# Fitting a nanobody to a receiver domain

An exposed hydrophobic patch with charged neighbours poses a chemical problem: a binder must cover the nonpolar surface while compensating polar groups for the water they lose. The target here was a response regulator receiver domain-containing protein from Bacteroidota, and the binder a 125-residue nanobody.

Target sequence: MKRILIIEDDLLISSLVQFRLKKDGYETIVVKDGNEGIKAIDEENPDLIITDVMMPFRSGIEIIHHARQHKPDVPIIVLSSLGEEEEVVLEAFNLGVSDFIPKPFNPNELAIRVKRALR

Starting nanobody: EVQLVESGGRLVRTGGSLRLSCAASGYTGGSDIDGWFRQAPGKEREVVAAIDKAGEPLWYADSVKGRFTISRDNAKNTVYLQMNSLKPEDTAVYYCARHLVRRLPSGGYESYSYWGQGTQVTVSS

This is the structural model for those sequences.
């Protein structure tokens, strides 16, 4: 059973992601801030990470950087808002994220992208 | 600044129908995603349905598929949940939520959801 870490503080967004992925048989762990995200990367051994990039303070860039240092083979998918700064998007790509999914997202499309990233 | 007000919750008999409304005020732009959640006594709040700003349904919980329909009226800034073939298991407080993306003064973005206070739906046998 593949384990997916979801780092998202918004209950509406995290619920849509979690319930859609549970339908595919994934184990899901939701954490609501960057500190919990960093701990979960280290402690939960996720097979894939889904994170929001544009958070105040402990941003998703910090989470991506941590994952690349400590879990370099784990794919990372970013949930991003339309209109995010090009500089931030480019930095996430340079750190080697597997995909970007813009909000609002289609949960079925998200599930397809998760399956692809886990191959 | 965004305020969401649910209405329409009441007591109905099994097999009945009910329409919930979520009127939004204090907002000067579009929402990215709207959703309906419910919370039964002793249970966690669960997402029931979600819809995008174009009016395309994004999600229905398996327990409500075929019975509930989410829709929106952008002219009235209102989101609806039409609930048909109601069952006692649908008894819960129903909340609407609206997810917005907000530009930060620093030039980045933050996403944030607003919640209503809830409306009680009770389905009697």
């Amino acid at each position: 059973m593949k384990r997916i870490l979801i780092i998202e503080d918004d209950l509406l967004i995290s619920s849509l992601v979690q319930f859609r992925l549970k339908k595919d048989g994934y184990e899901t762990i939701v954490v609501k801030d960057g500190n919990e995200g960093i701990k979960a990367i280290d402690e939960e051994n996720p097979d894939l990470i889904i994170t929001d990039v544009m958070m105040p303070f402990r941003s998703g860039i910090e989470i991506i950087h941590h994952a690349r240092q400590h879990k370099p083979d784990v794919p990372i998918i970013v949930l991003s808002s339309l209109g995010e700064e090009e500089e931030v998007v480019l930095e996430a790509f340079n750190l080697g994220v597997s995909d970007f999914i813009p909000k609002p997202f289609n949960p079925n499309e998200l599930a397809i992208r998760v399956k692809r990233a886990l191959r | 600044e965004v305020q969401l007000v649910e209405s329409g919750g009441r007591l109905v008999r099994t097999g009945g129908s009910l329409r919930l409304s979520c009127a939004a005020s204090g907002y000067t732009g579009g929402s990215d995603i709207d959703g309906w959640f419910r919370q039964a006594p002793g249970k966690e709040r669960e997402v029931v349905a979600a819809i995008d700003k174009a009016g395309e349904p994004l999600w229905y919980a398996d327990s409500v598929k075929g019975r509930f329909t989410i829709s929106r009226d952008n002219a009235k800034n209102t989101v609806y949940l039409q609930m048909n073939s109601l069952k006692p298991e649908d008894t819960a407080v129903y909340y609407c939520a609206r997810h917005l993306v907000r530009r930060l003064p620093s030039g980045g973005y933050e996403s944030y959801s607003y919640w209503g206070q809830g409306t009680q739906v009770t389905v009697s046998s």

Numbering is sequential along each chain and follows no antibody scheme. Every mutation was made in the binder, on the best design so far, called the reference. All structures and binding effects were computed, and only experiments could confirm them.

## CDR1 and the hydrophobic patch

Trial 1 made Ile33→Leu in CDR1, where isoleucine rested against target Leu12, Leu16 and Pro104. This binder was a predicted hit comparable to the reference, which was kept. Leucine touched both target leucines but lost Pro104, suggesting some tolerance for aliphatic shape.

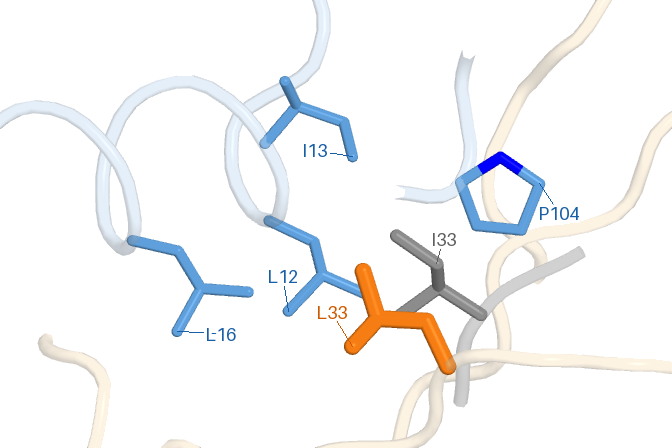
Ile33→Leu, with the old side chain gray, the new one orange, and target Leu12, Leu16 and Pro104 blue. In every panel, a dashed line is a polar contact in that particular model; the text counts only contacts that most of the models share.

Trial 2 combined Gly35→Tyr, Trp59→Met, Gly108→Ile and Ser113→Ile. Trp59 in CDR2 had covered target Leu16, Phe19, Arg20 and Lys23, and Ser113 in CDR3 had hydrogen-bonded to target Asp10. Gly35 had grazed target Leu12, while Gly108 lacked a consistent partner. The model indicated severely impaired binding. No reliable pose emerged, so lost contacts and added bulk were both plausible causes.

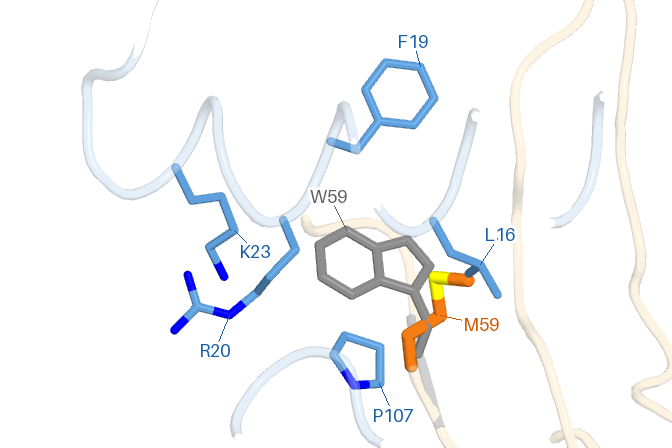
Trp59→Met, overlaid on the earlier pose beside target Leu16, Phe19, Arg20 and Lys23.

Trial 3 evaluated Ser31→Arg, at a CDR1 position without lasting target contact. This binder was predicted to bind more strongly and became the reference. Arginine lay against target Leu82 and Pro104, probably because its long side chain spanned a gap that serine could not.

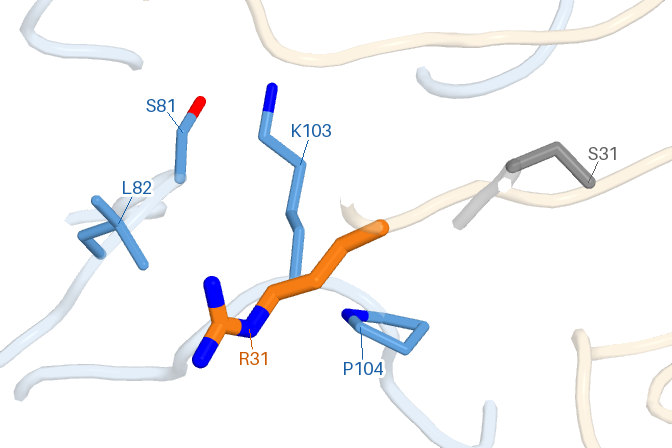
Ser31→Arg near target Leu82 and Pro104, with the old binder overlaid on the new pose.

Trial 4 made Ile33→Glu, replacing a residue that touched target Leu16 and Pro104. The binder was a far weaker predicted hit than the reference. It could not be placed reliably, plausibly because burying a carboxylate against hydrocarbon is costly.

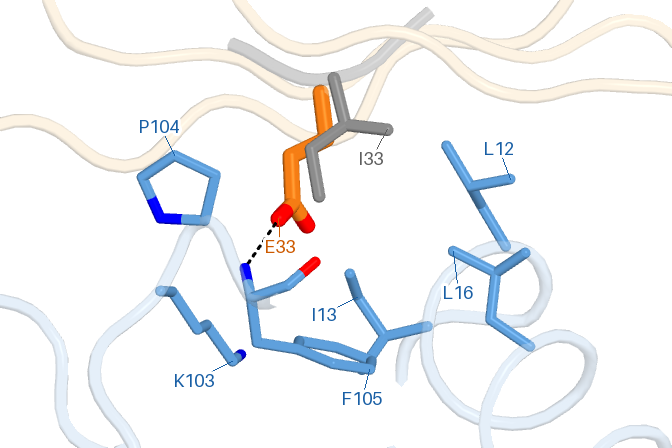
Ile33→Glu among target Leu12, Ile13, Leu16 and Pro104.

## CDR3 and the neighbouring loops

Trial 5 made Ser113→Thr, where serine's backbone and side chain hydrogen-bonded to target Asp10. Modelled binding was essentially unaltered, and serine stayed. Threonine preserved those bonds and touched target Leu12, while binder Trp59 lost target Lys23. The shared hydroxyl likely explained the tolerance.

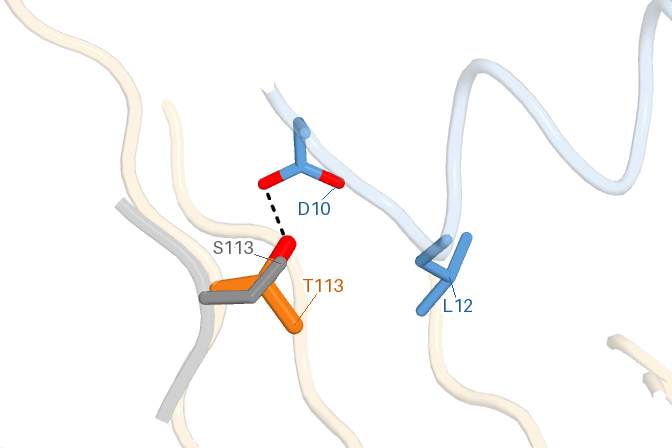
Ser113→Thr beside target Asp10 and Leu12.

Trial 6 evaluated Pro105→Ser, at a CDR3 residue with no regular target partner. This binder was expected to bind about as strongly as the reference and was not adopted. Serine found no partner either, consistent with a position outside the interface, although binder Phe37 lost target Leu11.

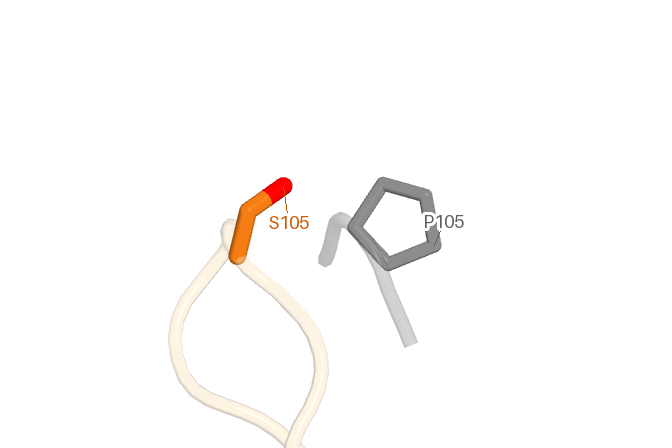
Pro105→Ser, with the old binder overlaid on the new pose and no target residue close enough to draw.

Trial 7 combined Arg31→Lys, Ile33→Phe, Glu110→Pro and Tyr112→Phe. Arg31 had touched target Leu82 and Pro104, and Ile33 target Leu16 and Pro104. Glu110 had no stable contact, and Tyr112 brushed target Asp10. The binder was a weaker predicted hit than the reference. Phe33 added target Leu12 and Ile13, but Lys31 only skimmed Pro104. Binder Asp62 lost its salt bridge to target Lys23, and Ser113 its backbone bond to Asp10. These losses may have outweighed the extra packing, though no single mutation could be blamed.

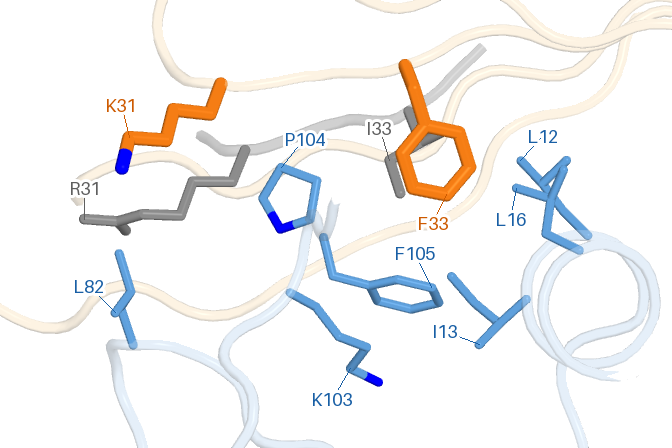
Ile33→Phe and Arg31→Lys near target Leu12, Ile13, Leu16, Leu82 and Pro104.

Trial 8 combined Gly35→Tyr, His99→Asp and Tyr109→Ile. His99 in CDR3 had hydrogen-bonded to target Asp10 and leaned on Leu12 and Ile13. Gly35 and Tyr109 had grazed target Leu12 and Leu82, respectively. The model indicated greatly impaired binding, with no dependable pose. Asp99 may have repelled target Asp10, or Tyr35, shared with trial 2, may not have fitted.

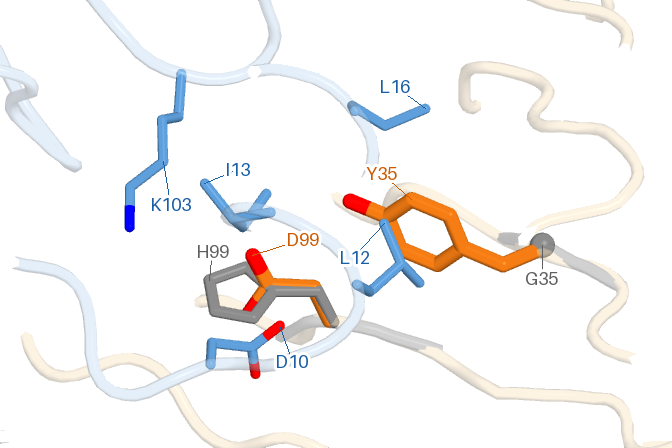
His99→Asp and Gly35→Tyr, overlaid on the earlier pose near target Asp10, Leu12 and Ile13.

## CDR2 and CDR1 along the helical face

Trial 9 evaluated Leu58→Ser, Trp59→Ile and His99→Leu. Leu58 had contacted target Pro107, Trp59 the target helix from Leu16 to Lys23, and His99 target Asp10, Leu12 and Ile13. This binder was predicted to bind more weakly than the reference. In a shifted pose, Ser58 left Pro107, Ile59 reached only Leu16 and Phe19, and Leu99 kept only Ile13. Reduced coverage and the missing histidine hydrogen bond probably contributed, despite a new backbone bond between binder Tyr109 and target Gly83.

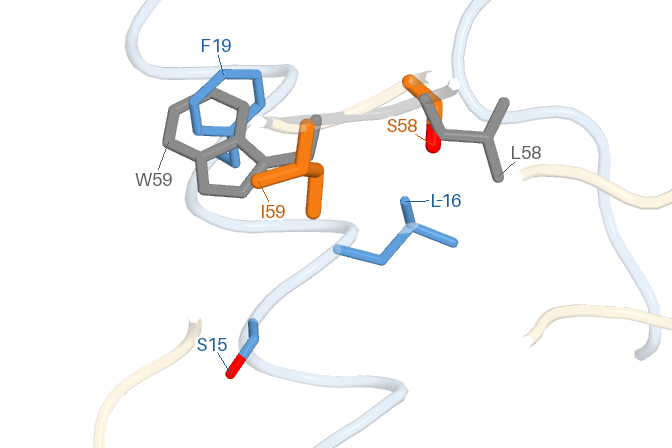
Trp59→Ile and Leu58→Ser near target Ser15, Leu16 and Phe19, with the old binder overlaid on the new pose.

Trial 10 combined Asp32→Leu, Ile33→Met and Leu58→Val. Asp32 had brushed target Pro104, Ile33 had met target Leu16 and Pro104, and Leu58 target Pro107. The binder was a stronger predicted hit and became the reference. Each new residue kept its predecessor's partners. Framework Val47 gained target Leu16, while packing loosened at binder Arg31, Phe37 and His99. The contacts did not explain the gain, though methionine's flexibility or removal of a charge might have helped.

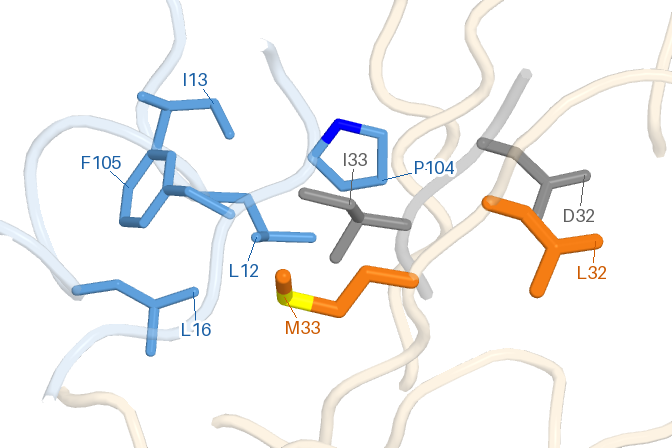
Ile33→Met and Asp32→Leu near target Leu12, Leu16 and Pro104.

Trial 11 made Met33→Phe, where methionine lay against target Leu16 and Pro104. Modelled binding was impaired. The ring kept both partners and added target Leu12, and binder Val101 gained target Lys103 and Pro104. More contact need not mean a better fit: a rigid ring may have suited this spot less than an aliphatic chain.

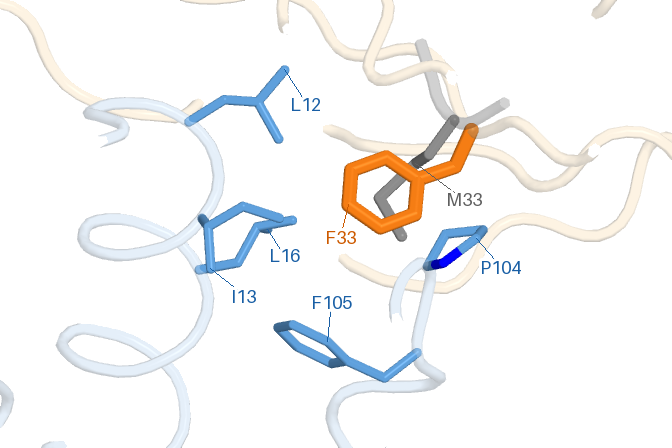
Met33→Phe among target Leu12, Ile13, Leu16 and Pro104.

Trial 12 evaluated Leu32→Tyr, where leucine only skimmed target Pro104. This binder was predicted to bind more strongly and became the reference. Tyrosine's own contact remained marginal, but binder His99 gained packing against target Asp10, and Val101 against target Lys103. The benefit may therefore have been indirect.

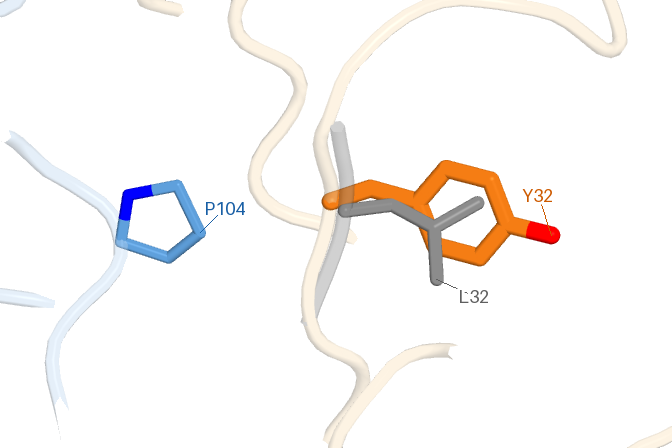
Leu32→Tyr beside target Pro104.

## The target loops around Ser81 and Lys103

Trial 13 combined Tyr32→Phe, Asp34→Asn, Val101→Glu and Tyr112→Lys. Val101 in CDR3 had rested on target Ser81 and Lys103. Tyr32 and Tyr112 had grazed target Pro104 and Asp10, respectively, and Asp34 lacked a partner. The binder was a stronger predicted hit and became the reference. Glu101 formed a hydrogen bond to Ser81 and a salt bridge to Lys103, while the other mutated positions gained no contacts. Charge pairing was a plausible reason, but this mutation was never tested alone.

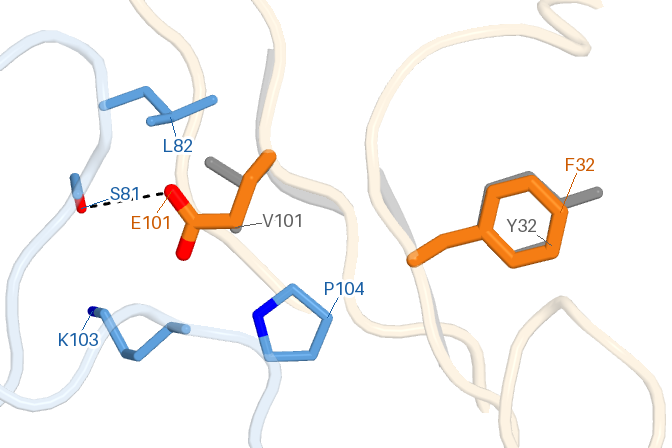
Val101→Glu and Tyr32→Phe near target Ser81, Lys103 and Pro104.

Trial 14 combined Arg98→Asn, Glu101→Lys, Tyr109→Trp and Lys112→Arg, all in CDR3. Glu101 had paired with target Ser81 and Lys103, and Tyr109 had covered target Ser81 through Gly83, hydrogen-bonding to the Leu82 backbone. Arg98 and Lys112 had brushed target Leu12 and Asp10, respectively. The model indicated severely impaired binding and gave no trustworthy pose. Repulsion between Lys101 and target Lys103 was one likely contributor among the four changes.

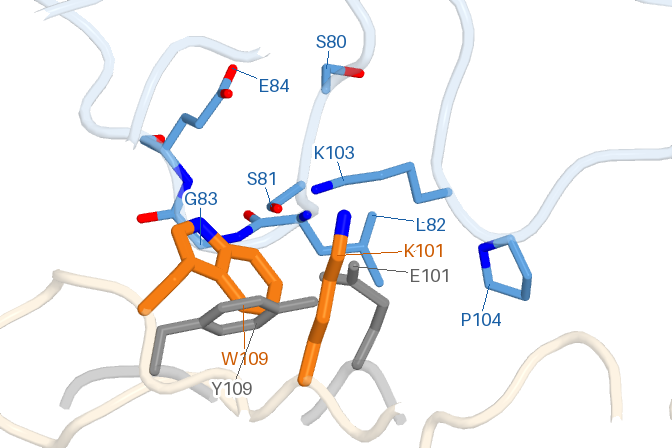
Glu101→Lys and Tyr109→Trp, overlaid on the earlier pose near target Ser81, Leu82, Gly83 and Lys103.

Trial 15 evaluated Arg31→Val, Phe32→Glu and Tyr109→Thr. Besides packing against these loops, Arg31 and Tyr109 had hydrogen-bonded to the target backbone at Lys103 and Leu82, respectively. Phe32 had skimmed target Pro104. This binder was expected to bind more weakly than the reference. Val31 touched only Pro104, and Thr109 only Leu82 and Gly83, both apparently too short to keep those bonds. Binder Glu101 gained contacts, but Met33 lost target Leu12 and Leu16, and His99 its bond to Asp10.

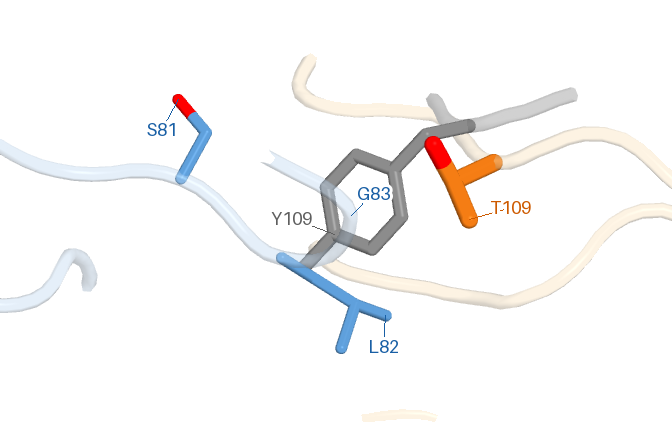
Tyr109→Thr beside target Ser81, Leu82 and Gly83.

## The base of CDR3

Trial 16 made Ala97→Phe, where alanine lightly touched target Leu12. The binder was a far weaker predicted hit than the reference. The ring settled against Leu12, and some contacts formed elsewhere. However, binder Met33 lost target Leu12, Ala50 lost target Leu16, and His99 lost its hydrogen bond to target Asp10. The added bulk probably disturbed the surrounding fit.

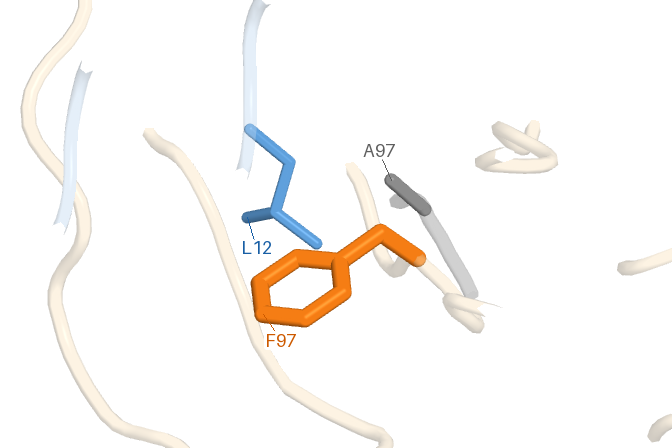
Ala97→Phe beside target Leu12.

## The whole interface

The best design came from trial 13, with predicted binding far better than the start. It carried Ser31→Arg, Asp32→Phe, Ile33→Met, Asp34→Asn, Leu58→Val, Val101→Glu and Tyr112→Lys.

Final nanobody: EVQLVESGGRLVRTGGSLRLSCAASGYTGGRFMNGWFRQAPGKEREVVAAIDKAGEPVWYADSVKGRFTISRDNAKNTVYLQMNSLKPEDTAVYYCARHLERRLPSGGYESKSYWGQGTQVTVSS

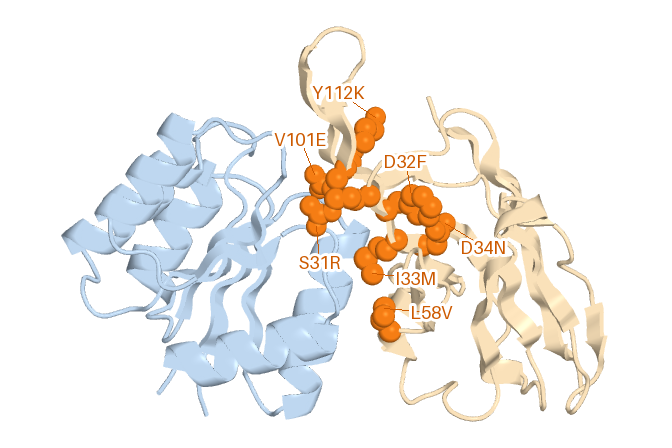
The final complex, with the target pale blue, the binder pale orange, and side chains differing from the start as orange spheres.

The predictions favored broad nonpolar coverage of the target's helical face. Binder position 33 suited an aliphatic side chain, and Trp59 supplied a wide aromatic surface. Framework Phe37, Val47 and Trp115 completed that coverage, although they were never varied.

Around this patch, the favored designs matched polar groups: binder His99 and a small hydroxyl residue at 113 for target Asp10, and Glu101 for target Ser81 and Lys103. The long side chains of binder Arg31 and Tyr109 reached the target backbone, and position 32 did well with an aromatic ring.

The predictions disfavored glutamate or phenylalanine at binder position 33 and a bulky ring at 97. Less certainly, because these mutations came in groups, they also argued against tyrosine at 35, aspartate at 99, lysine at 101, and smaller side chains at 59 or 109.